# Reading a Helical Interface: Mutations Against a Hemerythrin-like Domain

## The surface and the starting design

The binder covers a strip of two neighbouring helices on its target, plus a short piece of loop. Acidic side chains dominate this strip, but lysine, arginine and histidine are mixed in, and only a few residues are nonpolar. A good partner therefore has to place each charge with care and use the small greasy patches well.

The target is a hemerythrin-like domain-containing protein from a Halobacteriovoraceae bacterium, and the sequence shown may be one domain of it. The binder is a 71-residue minibinder that meets it with two helices. All structures and binding outcomes here are computed, and no experiment stands behind them.

Target sequence: MENIEQPFEQEDFPYEDKEYERVEDLIMWEHHQIEDKLVRAISGEGLSVNERRDLFNDVKKEILHHMNAEEYTYYQEIPGVNDVSKEQIRESKQEHHQIKLIMSELDDVAVENPDWKAKLQVLCEDIKHHHREEEEEFLEHTKEEWSDEKSQKICQNFLKAKKKANF

Starting design: SAEEIVEKFFEELEEEVERFVERVRRVLEKARENGDGDEEKVERRIRWVLEVFLRRVELAFRRFRYLLRAQ

Predicted starting complex, target first:
């Protein structure tokens, strides 16, 4: 069993299915999961065409849930955190918009088309850039400034927002 | 090719190491400039920088592994 049908926490990702106390740690783990699945879909390692398509569709939903939860919870709490500007938050939301546009374009390209893989590589690089900026510009500062209790509350709200999203 | 995949892996590793060193340096410089003598705070900042680095290195290795196996 080498694909989505098995839990990840026992083989490749020690943090899978863990209860995360702080929102920063949960977001970092979700970044790792999203990027790993994108790279696997790009590579095609151990996947049929249908399995690649299914993996991408699953990752797309994960990305949408993740970004929505960030915008409705985590980003709403950031204003006022030292060294984080409102401009950075606006730029991050625009990066979310760009990611959504690229994913929409991928819906119209067959997995067998070489352009699918090329476009997925562009998406992966955009997501990597976006995630790194969040980790360095937002997560670092909120982890320093927010108490465990505040971050835990936002983590709970983040998870609730993910459950409510309909994509 | 395998050679290209290995070269890209080394390039990615070199970038992550360079970024890690730069970020640690900035944490220490900022602490010195601000007179921040709170060693626990500086240690926590460096610990986060290290965690990000280790996660990025792990992703680089998994990318390398997936691409090699797909050859």
């Amino acid at each position: 069993m080498e694909n989505i049908e098995q839990p990840f926490e026992q083989e490749d990702f020690p943090y899978e299915d863990k209860e995360y106390e702080r929102v920063e740690d949960l977001i970092m783990w979700e970044h790792h999961q999203i990027e790993d699945k994108l790279v696997r879909a790009i590579s095609g390692e151990g996947l049929s065409v249908n399995e690649r398509r299914d993996l991408f569709n699953d990752v797309k939903k994960e990305i949408l849930h993740h970004m929505n939860a960030e915008e409705y919870t985590y980003y709403q709490e950031i204003p006022g955190v030292n060294d984080v500007s409102k401009e950075q938050i606006r730029e991050s939301k625009q990066e979310h918009h760009q990611i959504k546009l690229i994913m929409s374009e991928l819906d119209d390209v067959a997995v067998e088309n070489p352009d699918w893989k090329a476009k997925l590589q562009v998406l992966c690089e955009d997501i990597k850039h976006h995630h790194r900026e969040e980790e360095e510009e937002f997560l670092e500062h909120t982890k320093e400034e927010w108490s465990d209790e505040k971050s835990q509350k936002i983590c709970q709200n983040f998870l609730k927002a993910k459950k409510k999203a309909n994509f | 090719s395998a050679e290209e995949i290995v070269e890209k892996f080394f390039e990615e590793l070199e970038e992550e190491v360079e970024r890690f060193v730069e970020r640690v340096r900035r944490v220490l410089e900022k602490a010195r400039e601000n007179g921040d003598g709170d060693e626990e705070k500086v240690e926590r900042r460096i610990r986060w920088v290290l965690e990000v680095f280790l996660r990025r290195v792990e992703l680089a290795f998994r990318r390398f592994r997936y691409l090699l196996r797909a050859q």

On the target, one helix contributes Glu24, Asp25, Met28, His31, His32, Glu35, Asp36, Val39, Arg40 and Ser43, followed by Glu45 in a loop. The other runs from Lys128 through Arg132, Glu135, Glu136, Leu139 and Glu140 to Glu144. Binder helix 1 offers Glu12, Glu16, Arg19 and Arg23. Helix 2 supplies most of the contacts, from Lys41 to Ala70, with Trp48 against Met28 and Leu139.

Each trial mutates the template, meaning the best design so far. A variant replaces the template only if it is predicted to bind better.

## Trial 1: p.Glu58Met and p.Leu59Val

The trial pairs p.Glu58Met with p.Leu59Val, both on helix 2. The binding call is unchanged relative to the template, which stays as it is. In the template, Glu58 only grazes the target's Pro14 and His32, while Leu59 rests on His32, Glu35 and Asp36. Met58 now covers His32, but the smaller Val59 reaches only Glu35. Contact gained at one position is probably offset by contact lost at its neighbour.

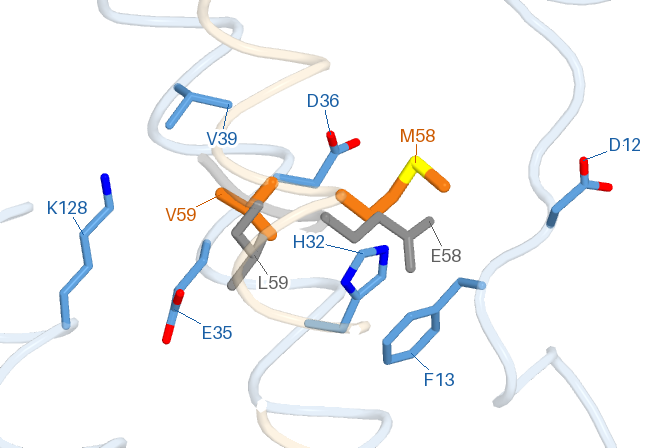
Close-up of p.Glu58Met and p.Leu59Val near target residues His32, Glu35 and Asp36, with old side chains in gray, new ones in orange and the target's residues in blue. Here and below, any dashes link polar atoms that lie close in one sampled model; the text follows the consensus of the predictions, so the two can differ.

## Trial 2: p.Glu51Phe

This trial makes one mutation, p.Glu51Phe, in the middle of helix 2. The complex between the target and the p.Glu51Phe variant is predicted to bind about as tightly as the template, which is kept. Glu51 sits near the target's Asp25, a like charge. Phe51 removes that clash and lies against Met28. Elsewhere, Lys41 and Arg45 lose their salt bridges with Glu144 while Arg44 gains one, so the benefit at position 51 may be spent nearby.

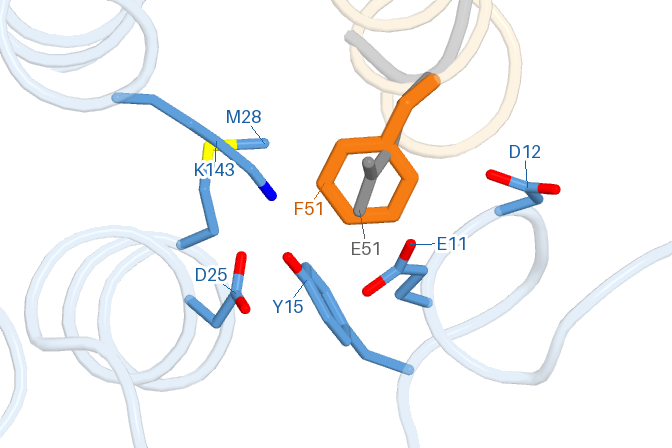
Close-up of p.Glu51Phe near target residues Asp25 and Met28.

## Trial 3: p.Arg19Tyr

On helix 1, the mutation is p.Arg19Tyr. It seems that p.Arg19Tyr, when placed in the template, is unfavorable to binding, so the model's verdict leaves the template in place. Arg19 forms a salt bridge with the target's Glu136 and stacks against Arg132, despite their like charges. Tyr19 keeps the contact with Arg132 but offers Glu136 only a hydrogen bond. Losing a full positive charge beside an acidic residue is a likely cause, even though Glu16 and Arg26 pick up new salt bridges.

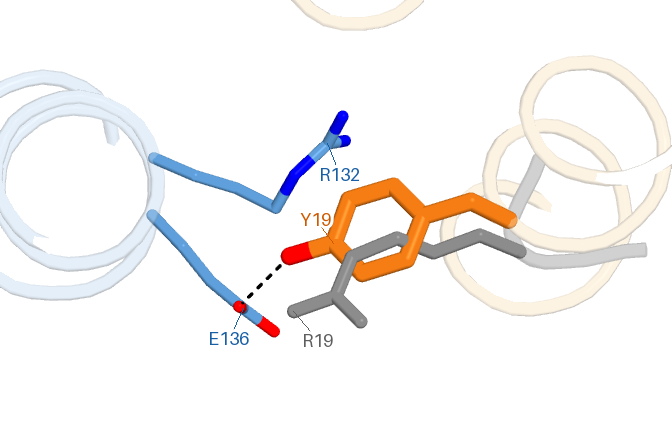
Close-up of p.Arg19Tyr near target residues Arg132 and Glu136.

## Trial 4: p.Lys30Leu and p.Glu58Asp

Two mutations enter together: p.Lys30Leu near the end of helix 1 and p.Glu58Asp on helix 2. Against the template, the pair likely wins on binding, and the variant becomes the new template. Lys30 gives up a salt bridge with the target's Asp83, and Leu30 finds no steady partner. Asp58, one carbon shorter than Glu58, forms a hydrogen bond with His32, which Arg62 now also touches. The contacts point towards position 58, but the trial doesn't separate the two mutations.

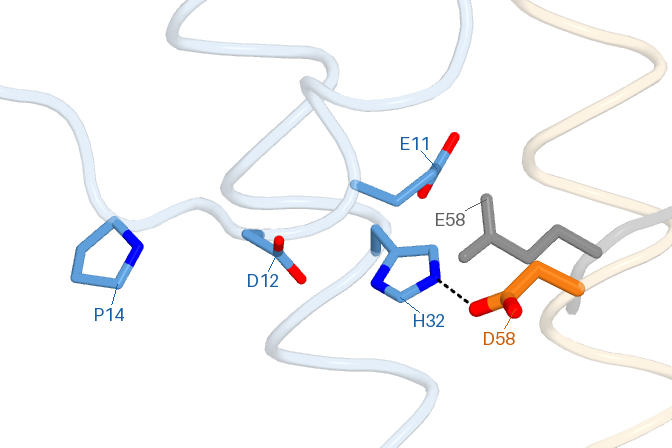
Close-up of p.Glu58Asp near target residues Pro14 and His32.

## Trial 5: p.Glu51Lys

Position 51 returns with the opposite charge, as p.Glu51Lys. The predicted interaction between the target and the p.Glu51Lys variant is essentially unaffected, and the template stays. Glu51 has no steady partner in this template. Lys51 gains a salt bridge with the target's Asp25 and lies along Met28. Meanwhile Arg45 trades its contacts with Glu144 for a salt bridge with Glu140, and Arg44 takes up Glu144. These local gains look attractive, yet the contacts don't show why they bring no overall advantage.

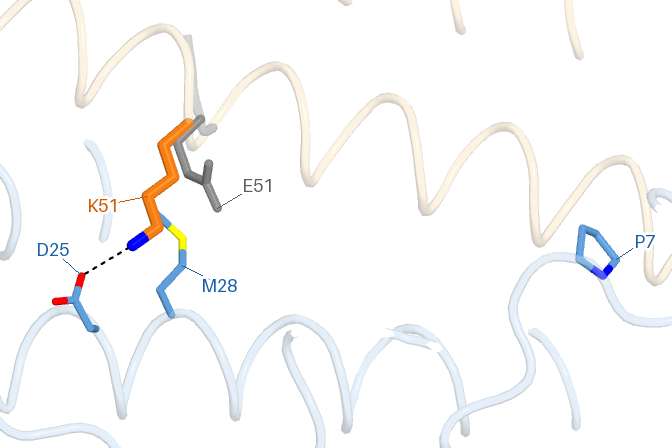
Close-up of p.Glu51Lys near target residues Asp25 and Met28.

## Trial 6: p.Trp48Arg

The mutation is p.Trp48Arg, at the centre of helix 2. The binding call is much weakened relative to the template, by prediction, and the template is kept. Trp48 spreads over the target's Glu24, Met28, Leu139, Glu140 and Lys143, and its side chain hydrogen-bonds to the backbone of Glu135. Arg48 forms a salt bridge with Glu144 but abandons Met28 and Leu139. The likely lesson is that one more charge pair can't replace a broad aromatic surface over nonpolar residues.

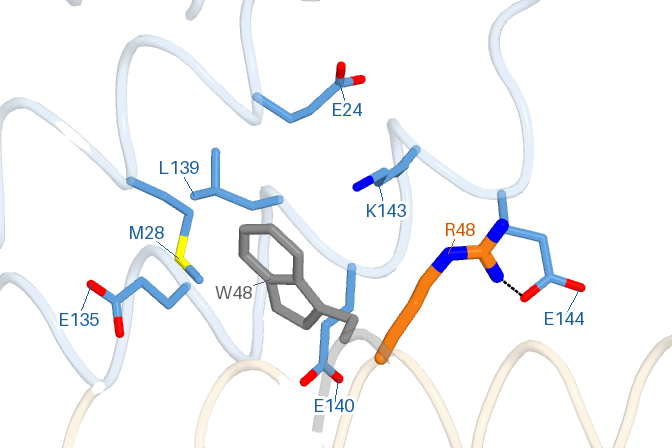
Close-up of p.Trp48Arg near target residues Met28, Glu135, Leu139 and Glu144.

## Trial 7: p.Arg62Tyr

Further along helix 2, the mutation is p.Arg62Tyr. The complex between the target and the p.Arg62Tyr variant is predicted to bind far less tightly than the template, which remains. Arg62 forms a salt bridge with the target's Asp36 and touches His32. Tyr62 still leans on Asp36 but can't neutralise its charge, a probable reason for the drop. The binder's Tyr66 also loses its hydrogen bond and contact with Asp36, so the disturbance spreads beyond the mutated position.

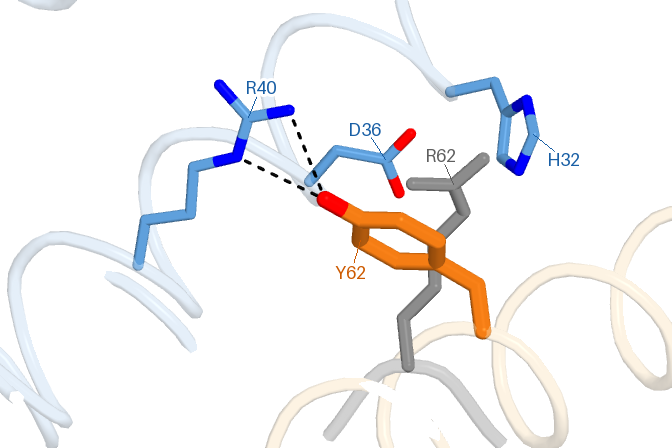
Close-up of p.Arg62Tyr near target residues His32 and Asp36.

## Trial 8: p.Arg56His

The single mutation is p.Arg56His, facing both target helices. It seems that p.Arg56His, when placed in the template, is favorable to binding; on this prediction the variant becomes the new template. Arg56 has salt bridges with the target's Glu35 and Glu135 but crowds Arg132, a like charge. His56 hydrogen-bonds to both Arg132 and Glu135, and the binder's Arg55 takes over the salt bridge with Glu35. Easing the repulsion at Arg132 is a plausible explanation.

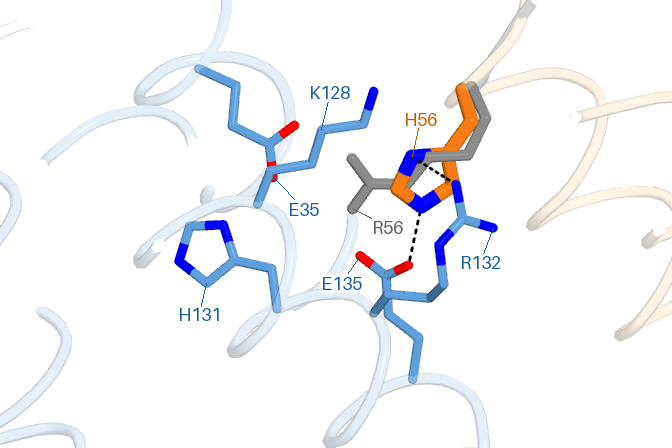
Close-up of p.Arg56His near target residues Glu35, Arg132 and Glu135.

## Trial 9: p.Glu12Asp, p.Leu30Lys, p.Arg63Glu and p.Leu67Asn

Four mutations arrive at once: p.Glu12Asp and p.Leu30Lys on helix 1, with p.Arg63Glu and p.Leu67Asn on helix 2. Against the template, the set likely wins on binding, and all four are carried forward. Positions 12 and 30 have no steady target contact before or after, and Lys30 simply restores the starting residue. Arg63 rests on the target's Val39; Glu63 keeps that contact and adds a salt bridge with Lys128. Asn67 touches Ser43 less than Leu67 does. The new charge pair at position 63 is the clearest gain, though the bundle doesn't prove it responsible.

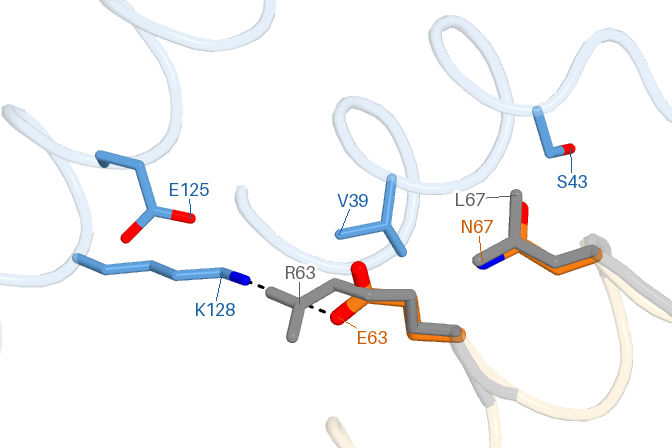
Close-up of p.Arg63Glu and p.Leu67Asn near target residues Val39, Ser43 and Lys128.

## Trial 10: p.Arg23Asn and p.Val49Asn

Here p.Arg23Asn on helix 1 joins p.Val49Asn on helix 2. The predicted interaction between the target and the double variant is about the same as before, so the template stays. Arg23 forms salt bridges with the target's Glu136 and Glu140. Asn23 keeps only a hydrogen bond to Glu136, while Asn49 gains one to Glu140, which Val49 hardly meets. The second polar contact may compensate for the charge lost at position 23.

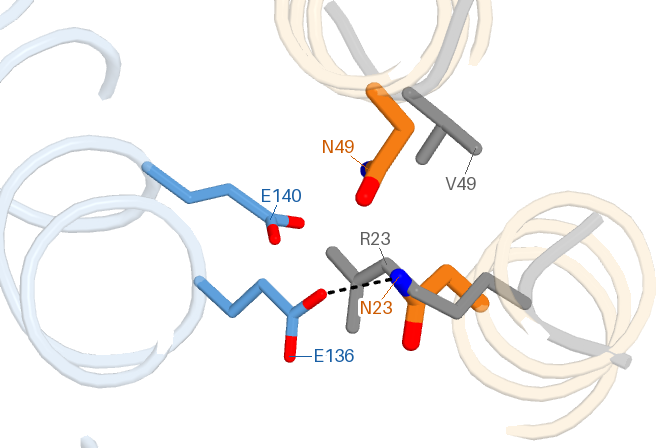
Close-up of p.Arg23Asn and p.Val49Asn near target residues Glu136 and Glu140.

## Trial 11: p.Glu51Pro

Position 51 is tested again, now with p.Glu51Pro. The binding call is weakened relative to the template in this prediction, and the template is unchanged. Glu51 now has a salt bridge with the target's Lys143, although Asp25 remains close. Pro51 loses that bridge and only brushes Glu11 and Met28. Phenylalanine and lysine are tolerated here, so the likely problem is proline itself, which fits poorly in the middle of a helix.

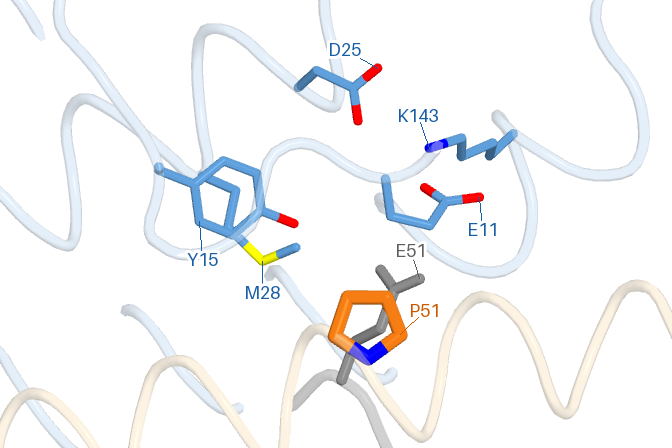
Close-up of p.Glu51Pro near target residues Asp25, Met28 and Lys143.

## Trial 12: p.Arg19Asp, p.Arg23Tyr, p.Lys41His and p.Ala70Asn

The set combines p.Arg19Asp and p.Arg23Tyr on helix 1 with p.Lys41His and p.Ala70Asn on helix 2. The complex between the target and this variant is predicted to bind less tightly than the template, which is retained. Asp19 switches partners, leaving Glu136 for a salt bridge with the target's Arg132. Tyr23 replaces two salt bridges with a hydrogen bond to Glu140. His41 and Asn70 each gain a hydrogen bond, to Glu144 and to the backbone of Ser43. Reduced positive charge facing the acidic helix may explain the loss, but no single mutation can be blamed.

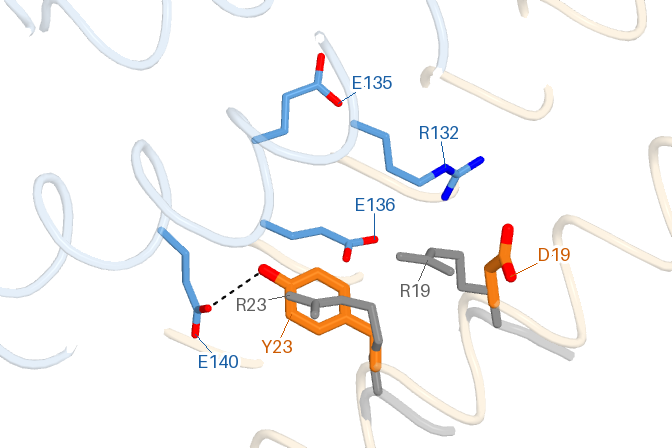
Close-up of p.Arg19Asp and p.Arg23Tyr near target residues Arg132, Glu136 and Glu140.

## Trial 13: p.Tyr66Arg and p.Ala70Ser

Both mutations lie near the end of helix 2: p.Tyr66Arg and p.Ala70Ser. It seems that the pair, when placed in the template, is strongly unfavorable to binding, according to the model, and the template stays. Tyr66 hydrogen-bonds to the target's Asp36 and covers Val39, Arg40 and Glu45. Arg66 forms a salt bridge with Asp36 but loses Val39 and sits near the like-charged Arg40. Ser70 makes only light contact with Ser43 and Glu45. Repulsion from Arg40 may contribute, with the usual caution about paired mutations.

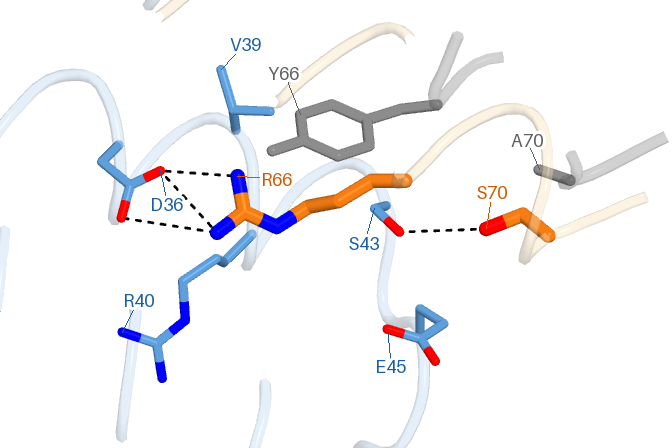
Close-up of p.Tyr66Arg and p.Ala70Ser near target residues Asp36, Val39, Arg40 and Glu45.

## Trial 14: p.Asn67Phe

One mutation, p.Asn67Phe, probes the edge of the interface. Against the template, p.Asn67Phe likely ties on binding, so the template is kept. Asn67 hardly meets the target's Ser43, whereas Phe67 lies against both Ile42 and Ser43. The extra contact suggests a gain that the prediction doesn't show, and the contacts offer no explanation.

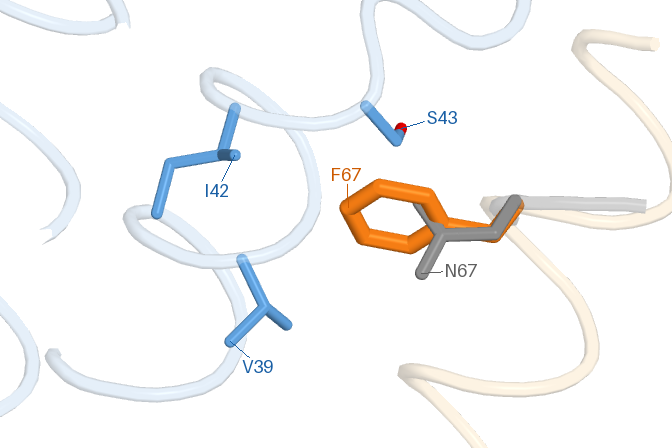
Close-up of p.Asn67Phe near target residues Ile42 and Ser43.

## Trial 15: p.Tyr66Lys and p.Arg69Trp

This trial joins p.Tyr66Lys to p.Arg69Trp. The predicted interaction between the target and the double variant suffers badly, and the template remains. Lys66 forms a salt bridge with the target's Asp36 but drops Val39, Arg40 and Glu45. Trp69 makes less of Glu45 than Arg69 does. Salt bridges from Arg23 to Glu136 and from Arg44 to Glu144 also vanish. Loss of the aromatic surface at position 66 is a reasonable suspect, but not an isolated one.

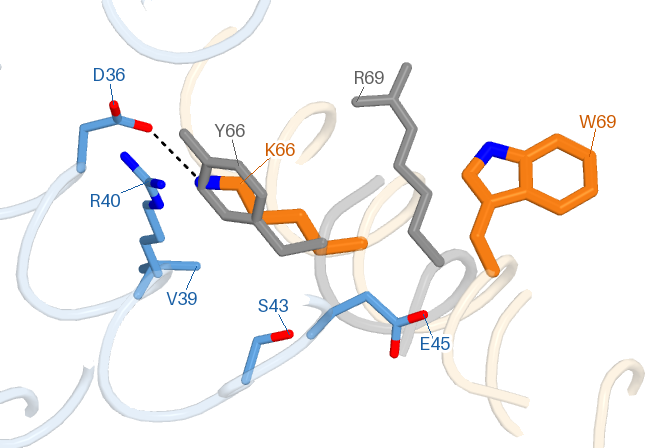
Close-up of p.Tyr66Lys and p.Arg69Trp near target residues Asp36, Val39, Arg40 and Glu45.

## Trial 16: p.His56Arg, p.Asp58Glu, p.Glu63Arg and p.Asn67Tyr

Three of these mutations, p.His56Arg, p.Asp58Glu and p.Glu63Arg, restore starting residues; the fourth, p.Asn67Tyr, is new. The binding call for the set is weakened relative to the template, again by prediction, and the template stays. Arg56 regains salt bridges with the target's Glu35 and Glu135 but again crowds Arg132. Glu58 loses the hydrogen bond to His32, and Arg63 loses the salt bridge with Lys128. Tyr67 gains contact with Ile42 and Ser43. The lost polar pairings probably outweigh that gain, though their shares can't be separated.

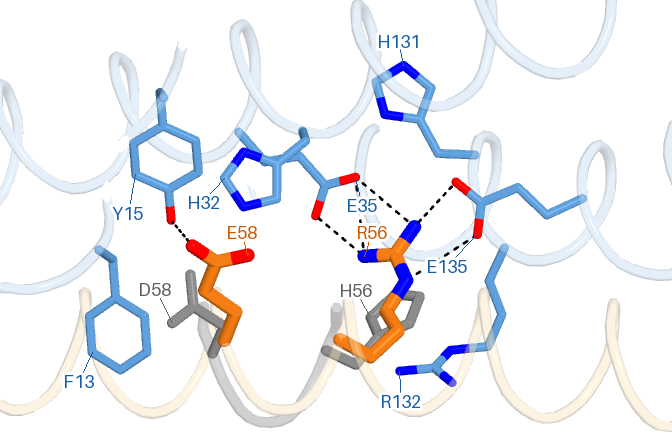
Close-up of p.His56Arg and p.Asp58Glu near target residues His32, Glu35, Arg132 and Glu135.

## Trial 17: p.Arg23Met, p.His56Tyr, p.Glu63Leu and p.Tyr66Ser

The four mutations are p.Arg23Met, p.His56Tyr, p.Glu63Leu and p.Tyr66Ser. The complex between the target and this variant is predicted to bind far less tightly than the template, which is kept. Tyr56 makes plentiful contacts, including hydrogen bonds to the target's Glu35 and Glu135. However, Met23 loses the salt bridges with Glu136 and Glu140, Leu63 loses the one with Lys128, and Ser66 swaps the broad contact of Tyr66 for a hydrogen bond to Ser43. Several losses at once likely explain the size of the drop.

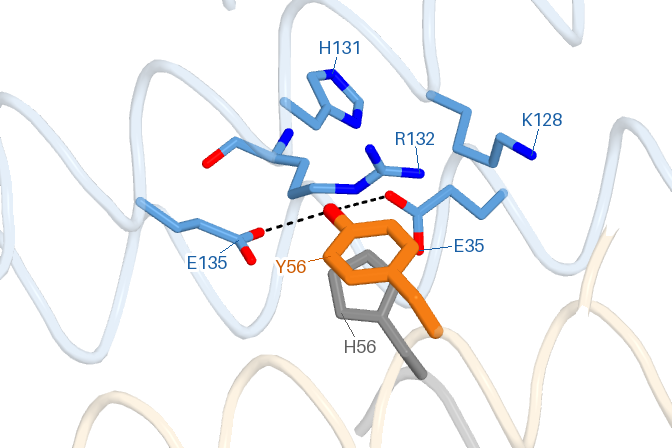
Close-up of p.His56Tyr near target residues Glu35, Lys128, Arg132 and Glu135.

## Trial 18: p.Arg19Gln, p.Lys41Arg, p.Glu51Ser and p.Tyr66Trp

The last set is p.Arg19Gln, p.Lys41Arg, p.Glu51Ser and p.Tyr66Trp. It seems that this combination, when placed in the template, is unfavorable to binding in the model's estimate, so the template stands. Gln19 loses the salt bridge with the target's Glu136, and Ser51 loses the one with Lys143. Arg41 gains a salt bridge with Glu144. Trp66 still covers Val39, Arg40 and Glu45 but gives up Asp36. Missing polar partners may matter more than the retained aromatic surface, but the bundle leaves this open.

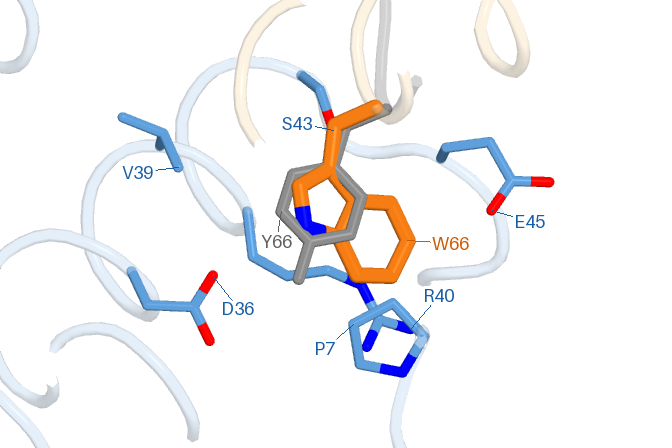
Close-up of p.Tyr66Trp near target residues Asp36, Val39, Arg40 and Glu45.

## The final design

The overall best is the variant from Trial 9, predicted to bind far better than the starting design. It differs from the start at five positions: Asp12, His56, Asp58, Glu63 and Asn67.

Final design: SAEEIVEKFFEDLEEEVERFVERVRRVLEKARENGDGDEEKVERRIRWVLEVFLRHVDLAFREFRYNLRAQ

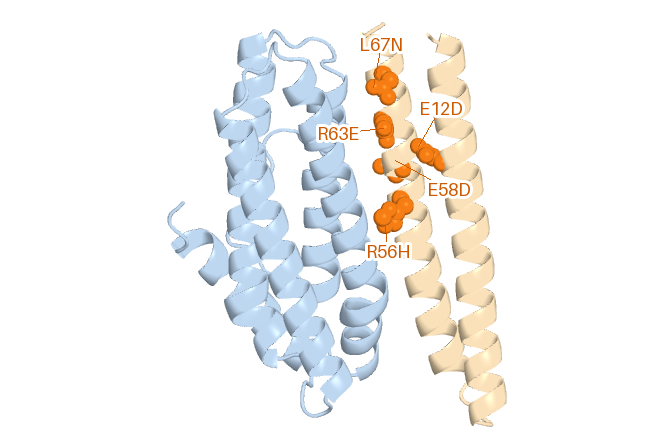
The whole final complex, with the target in pale blue, the binder in pale orange and the side chains that differ from the start as orange spheres.

## What this target wants from a binder

The predictions favor a large aromatic at the centre. Trp48 covers Met28 and Leu139, and replacing it with arginine alone is costly. Arg62 is equally clear: it answers Asp36 with a positive charge, and tyrosine doesn't substitute.

Tyr66 appears to need both its ring and its polar group. Arginine, lysine, serine and tryptophan all accompany losses there, though always beside other mutations. On helix 1, Arg19 suits Glu136, and tyrosine alone is worse. Arg23 also faces acidic residues, but its replacement by asparagine is tolerated alongside p.Val49Asn.

Position 56 favors histidine over arginine, next to Arg132. A short acid at 58, near His32, and an acid at 63, near Lys128, are supported less directly, because both arrive in bundles. Position 67 is permissive: phenylalanine does as well as asparagine. Position 51 accepts phenylalanine or lysine, but not proline.

The predictions advise against trading the central aromatic for a charge, removing positive charges that face the acidic residues, or putting proline within helix 2. They also counsel restraint: an added contact often brings no predicted gain when neighbouring contacts shift in response.